Reshaping a minibinder for a Streptomyces pyridoxamine phosphate oxidase

The starting design was a 72-residue minibinder that laid two helices against pyridoxine/pyridoxamine 5'-phosphate oxidase from Streptomyces. All the structures here were computed, as was every verdict on whether a change helped or hurt binding, and nothing was measured.

Target sequence: MTPFGGFDSVTTSLLDDKNFATLATVNPDGGPQTSVVWYVREGDTVLISVTANRKKARNIERDPRVSLAVFDLSNPYRSAEIRGTAELLPDPDKVLPKRLSQRYLGEDPPPETASRLIVRITPERVNGFTV

Starting binder: SKELERKIKAVIKKIIEAPIANYRGYYAAQEALAAAGVPEKEANAILDELEEKNDQEMAGLYQELQELLAQH

Co-folded model of the target and the binder:
Amino acid sequence: MTPFGGFDSVTTSLLDDKNFATLATVNPDGGPQTSVVWYVREGDTVLISVTANRKKARNIERDPRVSLAVFDLSNPYRSAEIRGTAELLPDPDKVLPKRLSQRYLGEDPPPETASRLIVRITPERVNGFTV
Amino acid sequence: SKELERKIKAVIKKIIEAPIANYRGYYAAQEALAAAGVPEKEANAILDELEEKNDQEMAGLYQELQELLAQH
């Protein structure tokens, strides 16, 4: 089976626009937990900032399988599903929440004592959809 | 139909607006709990519940969008 060879131009465009993503993680009972997240594409990966010890971070630590769905907000009949594996990386200087807040709101995030982690999603399958 | 298009646009508007409102509400709640000196374990439980409520709201909006798009 051929490994994921990178996002095509359509998926890249969808990810580079300011859309929201729905992240699915695996709960302890095997069921899905979904949440809407901000994201940014970094080459052939997708980065998400999570507060440490939150449900999605605990889920990923236990079971790294994730799915990410992105709808084109300017054309909601178009979407993509990215299935892959997530890893949790330290972000002690909170670089990613600052990057994401600037991307989506054009401002810095409020001060936060809680620790942040980077969720780096390495895609294994990408499915594009048009209704 | 014009009614279907109107419903889709209304749901899209909510999907655009709610994540930002939820982000700001989450930070405000986190700050208020810290300022009130709520112990970390209790504060985390409150924030988990807030996130669950926000996640359920968003799941409902996306489900509604998918149902409307299926009528296309």

The binder's first helix ran from the target's L73 and P76, past F20, V36 and W38, to a loop bearing E107 and E112. Its second helix began beside the target's R54 and K56 and ended near F71 and Y77. Each variant made one substitution in the working design, the best binder found up to that point, and was compared with it.

The Q30->R variant, modelled with the target, was seemingly no different as a binder. The glutamine, in the first helix, had rested against the target's E112 and hydrogen-bonded to it, and arginine turned this into a salt bridge. Elsewhere, the binder's E51 and D55 lost polar contacts while its L65 and Q66 picked up the target's F71, so gains and losses may have cancelled. Glutamine stayed.

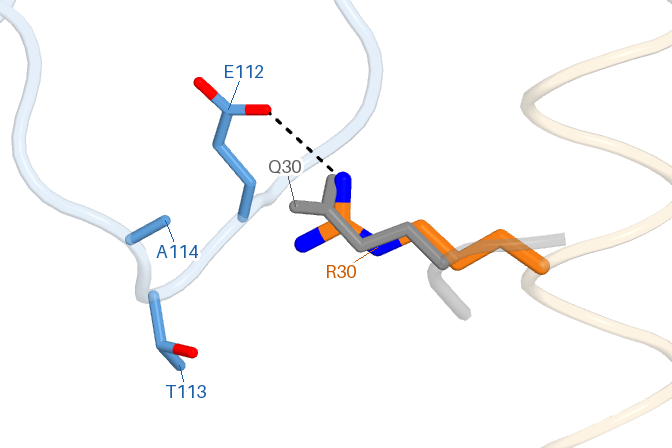
Q30->R beside the target's E112, T113 and A114, with the old side chain in gray, the new one in orange and target residues in blue. Here and below, any dashes link polar atoms that lie close in one sampled model; some don't hold up in repeat predictions, and the text doesn't count them.

Carrying R24->A, the binder was predicted to bind worse than the working design. This first-helix arginine had formed a salt bridge with the target's E107, whereas alanine made no lasting contact. The pose shifted, and the binder's Y27 lost its packing on the target's P110 and E112. The bridge probably helped hold the helix against that loop, and R24 was kept.

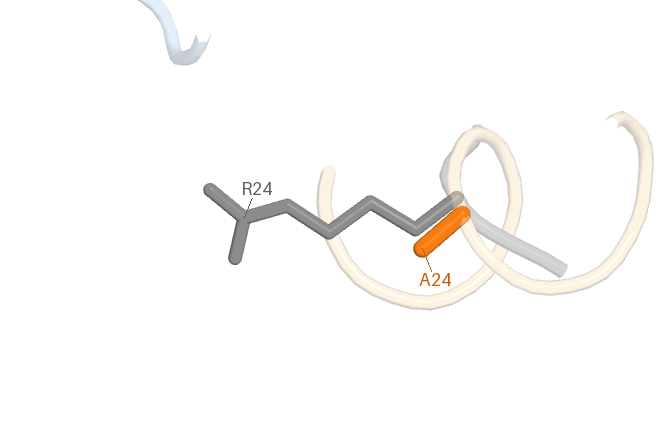
R24->A, with the old binder laid onto the new pose and no target residue near enough to draw.

Relative to the working design, Q66->F seemed in the model to disfavor complex formation. Glutamine, late in the second helix, had only grazed the target's F71, while phenylalanine packed against it. Pairing aromatic rings is often useful, so the contacts offered no clear reason for the decline. The substitution was dropped.

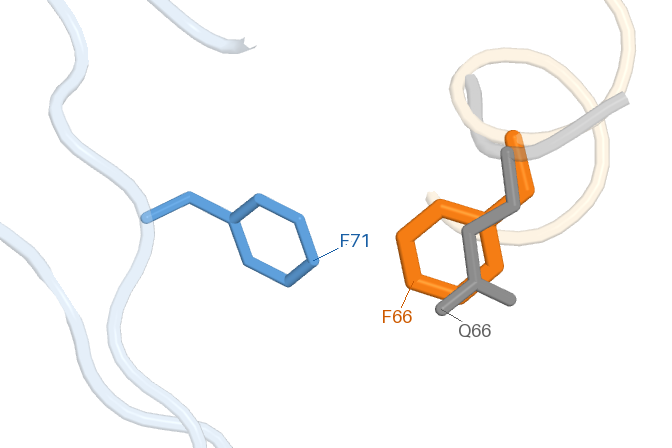
Q66->F next to the target's F71.

For E51->R, the model indicated impaired binding. The glutamate, on the second helix, had formed salt bridges with the target's R54 and K56. Arginine found a different partner in the target's E112, but brought its positive charge close to R54 and R116. Repulsion and the lost bridges likely outweighed the new pairing, and E51 remained.

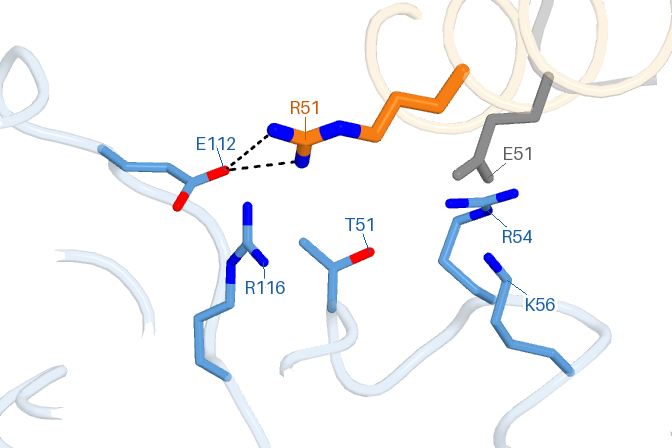
E51->R among the target's T51, R54, K56, E112 and R116.

Q30->E was expected to leave the binder about as potent as the working design. Glutamate still lay against the target's E112, but replaced the hydrogen bond with a meeting of like charges. With neutral, positive and negative side chains all faring alike, charge appeared to matter little here. The working design was unchanged.

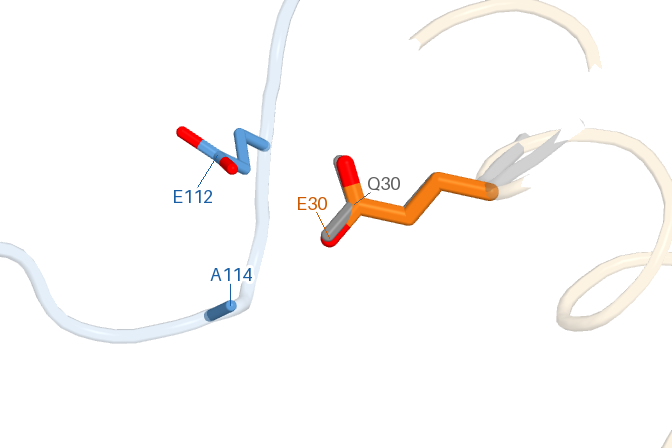
Q30->E near the target's E112 and A114.

The Y62->M variant looked like a weaker binder when modelled. Both side chains packed on the target's F71 from the second helix, so the contacts alone did not explain the difference. A flat, rigid ring may simply have covered this surface better than a flexible chain. Tyrosine was retained.

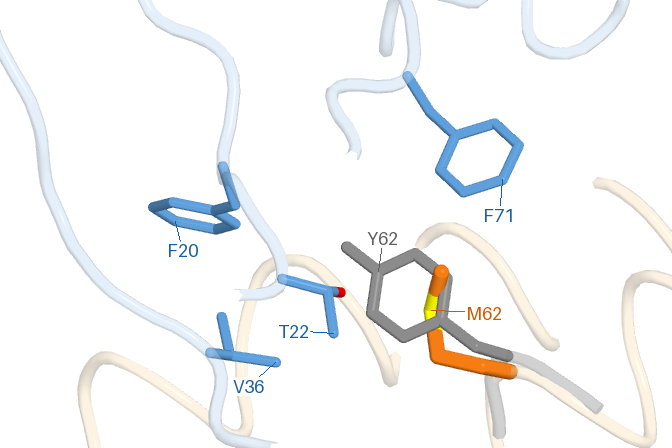
Y62->M with the target's F20, T22, V36 and F71.

With Y23->D, predicted binding was far worse than for the working design. This first-helix tyrosine had nestled against the target's W38 and L105 and hydrogen-bonded to S101. With aspartate, the model could not place the binder reliably, so there were no new contacts to read. Swapping a large ring for a short, charged group presumably left this hydrophobic site poorly filled. Y23 stayed.

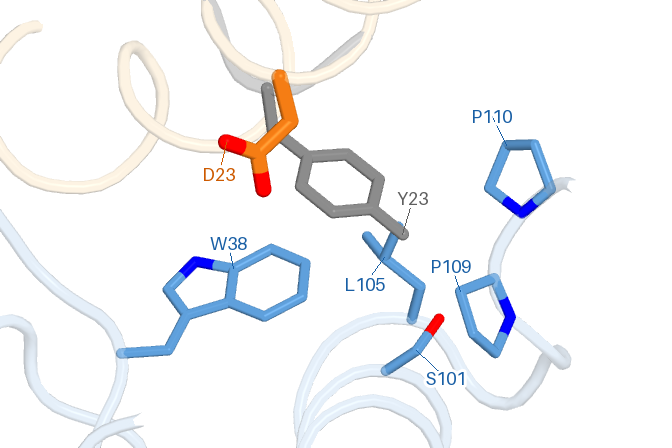
Y23->D laid onto the earlier design's pose, by the target's W38, S101, L105, P109 and P110.

Y62->I appeared to disfavor the computed complex. Isoleucine gave up the tyrosine's packing on the target's F71 and only brushed T22 and V36, while the binder's I16 lost contact with the target's L73. Together with the methionine result, this suggested that the position needed a ring's shape and reach as well as hydrophobicity. It was not adopted.

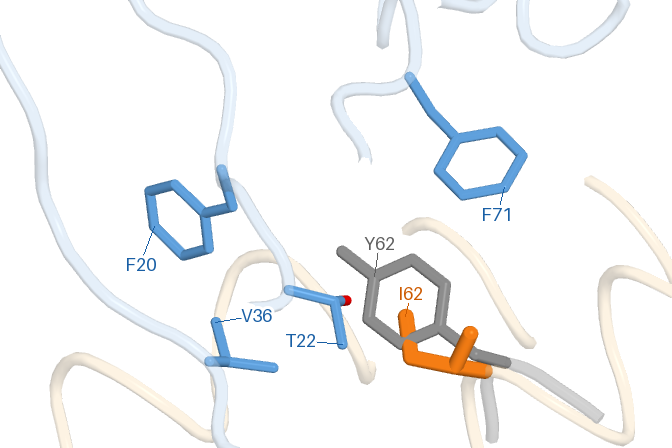
Y62->I with the target's F20, T22, V36 and F71.

The prediction for L69->V was essentially unaltered binding. Near the end of the second helix, leucine had packed on the target's P76 and Y77. Valine kept both contacts and also touched V131, so a smaller nonpolar side chain seemed sufficient. With no advantage to the change, leucine stayed.

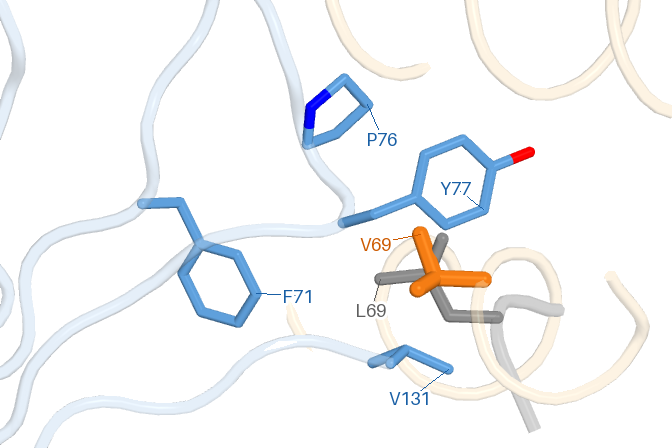
L69->V by the target's F71, P76, Y77 and V131.

L47->I was predicted to make the binder more potent than the working design. Leucine, in the second helix, had scarcely reached the target's R54, but isoleucine packed against it. The neighboring binder residue D48 also settled onto the target's R54 and K55 and hydrogen-bonded to the K55 backbone, although the binder's D55 lost its bond to the target's Q33. Arginine's stem offers nonpolar surface, and the differently branched side chain may have seated the helix more snugly on it. This variant became the working design.

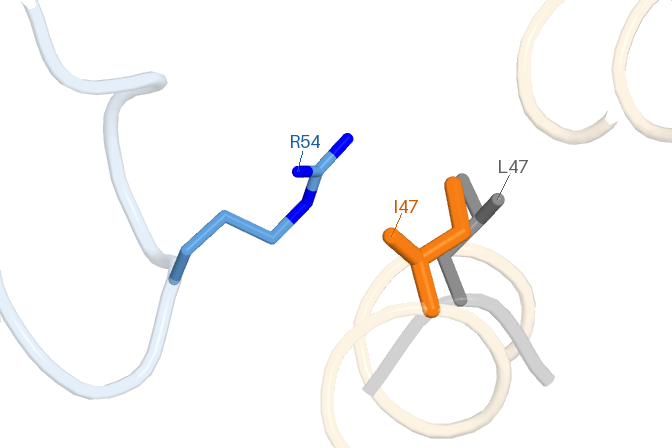
L47->I beside the target's R54.

Modelled in complex, the D48->W variant was seemingly a far weaker binder. Besides its packing and backbone hydrogen bond, the aspartate had formed a salt bridge with the target's R58. Tryptophan yielded no dependable pose. A bulky, uncharged ring was probably a poor substitute for a compact acid against this positive patch, and D48 was kept.

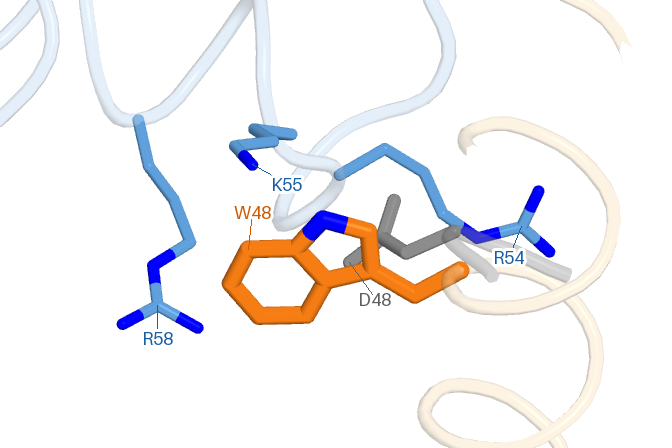
D48->W with the target's R54, K55 and R58.

Carrying Y26->I, the binder was expected to bind much like the working design. Neither side chain at this first-helix position made a persistent contact with the target, which probably explained the tolerance, although some polar contacts elsewhere came and went. The substitution was not carried forward.

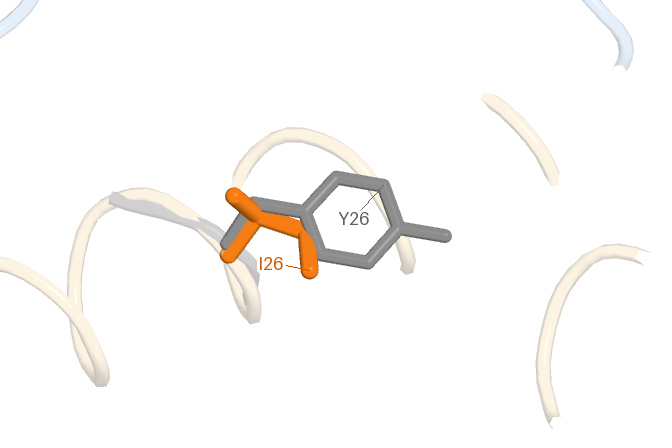
Y26->I, with no target residue close enough to be shown.

In the model, N44->W seemed to strongly disfavor complex formation. The asparagine, early in the second helix, had packed on the target's R54 and hydrogen-bonded to it. Tryptophan lay against the target's N53 instead, and the binder's Q30 lost its hydrogen bond to the target's E112. The large ring may have been unable to fit where the small amide had met R54. Asparagine remained.

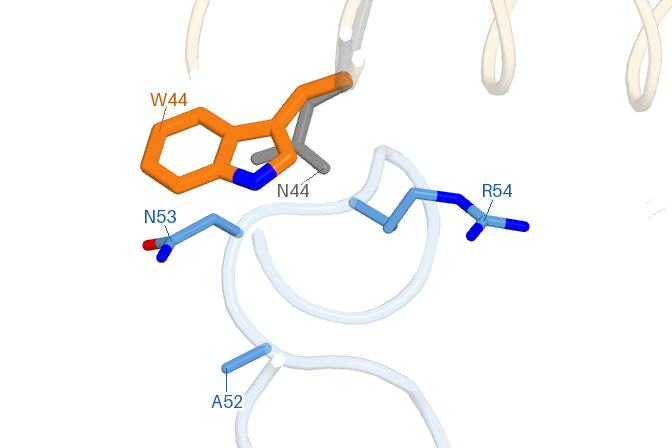
N44->W near the target's A52, N53 and R54.

For P19->E, the computed result was greatly improved binding. Proline, in the first helix, had packed on the target's F20 and V36. Glutamate preserved that packing, extended it to W38 and formed a hydrogen bond with that tryptophan. The binder's Y62 and L65 also gained contacts, with the target's V36 and F71 respectively.

An acid might seem out of place on a hydrophobic surface, but glutamate's stem can pack while its tip accepts a hydrogen bond. Removing a proline may also have relaxed the helix, and this variant could not separate the two effects. It became the working design, with I47 still in place.

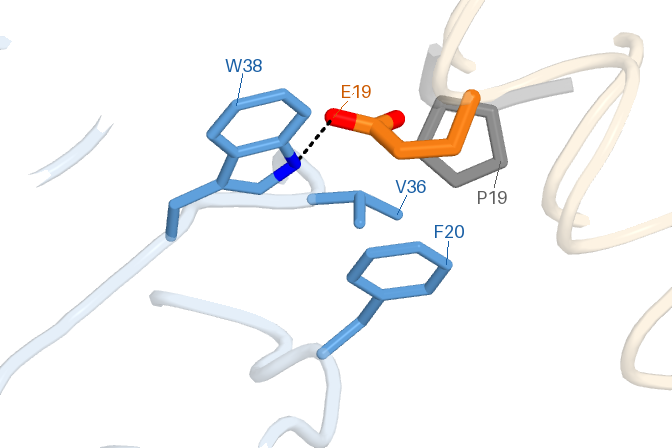
P19->E against the target's F20, V36 and W38.

I12->W was predicted to render the binder less potent than the working design. From the first helix, isoleucine had touched the target's P76. Tryptophan spread across F71, D72, L73 and P76 and hydrogen-bonded to the L73 backbone. However, the binder's Y62, L65 and L69 lost packing on the target's V36, F71 and P76, respectively. The ring apparently made its contacts at the second helix's expense, and I12 stayed.

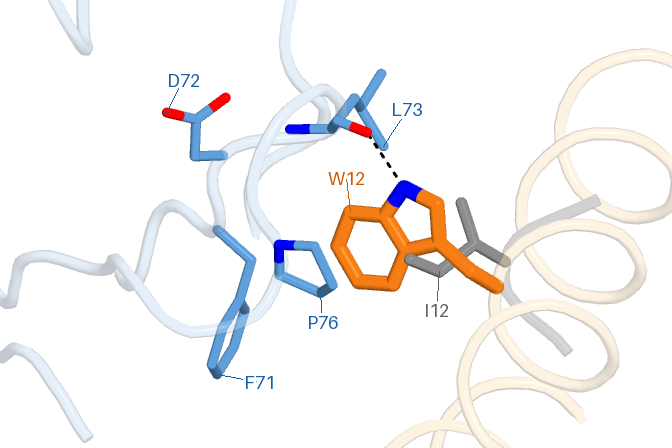
I12->W over the target's F71, D72, L73 and P76.

The modelled L69->I variant was seemingly neither stronger nor weaker as a binder. Like valine earlier, isoleucine maintained the leucine's packing on the target's P76 and Y77 and added V131. The site appeared to accept any of these branched nonpolar residues, and leucine was left in place.

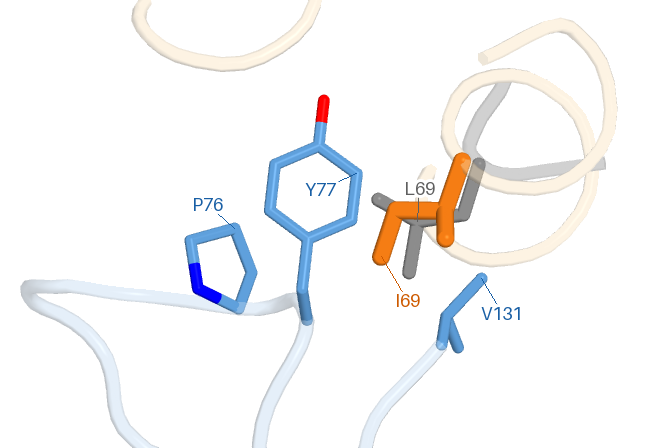
L69->I by the target's P76, Y77 and V131.

With H72->E, predicted binding was about level with the working design. The binder's terminal residue, just beyond the second helix, exchanged packing on the target's Y77 for a hydrogen bond to it. Around the target's R54, the binder's Q30 gained a hydrogen bond while its D48 lost a salt bridge. These trades may have been roughly even, and histidine was kept.

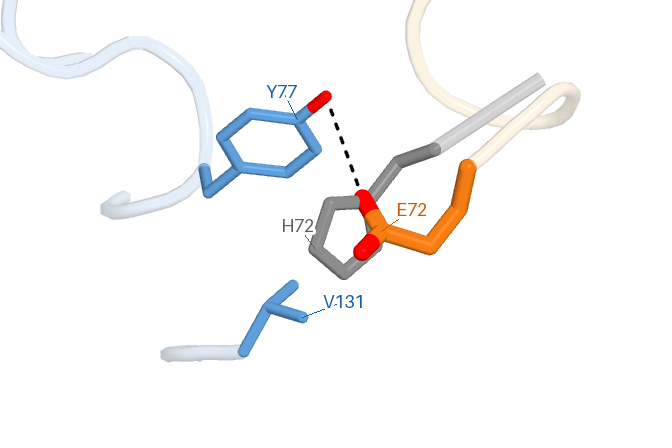
H72->E near the target's Y77 and V131.

The best design overall combined L47->I and P19->E. It was predicted to bind far better than the starting design, with a confidently modelled interface.

Final binder: SKELERKIKAVIKKIIEAEIANYRGYYAAQEALAAAGVPEKEANAIIDELEEKNDQEMAGLYQELQELLAQH

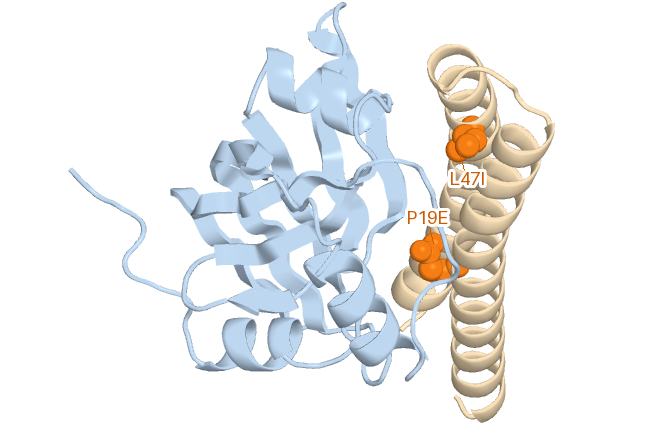
The whole final complex, with the target in pale blue, the binder in pale orange and the side chains that differ from the start as orange spheres.

For this target, the predictions favored side chains that combined packing with a hydrogen bond around its W38. The binder's Y23 supplied a ring against W38 and L105 and a bond to S101, while its E19 lay across F20 and V36 and bonded to W38. On either side, the models preferred arginine at binder position 24, facing the target's E107, and tyrosine at 62, facing its F71.

The target's basic patch of R54, K55, K56 and R58 was best served in the predictions by acids at binder positions 48 and 51, a small amide at 44 and isoleucine at 47. Binder positions 26, 30, 69 and 72 tolerated the changes tried. The predictions argued against a positive charge at 51, short replacements at 23 or 24, aliphatic residues at 62 and large rings at 12, 44, 48 or 66, even where those rings added contacts.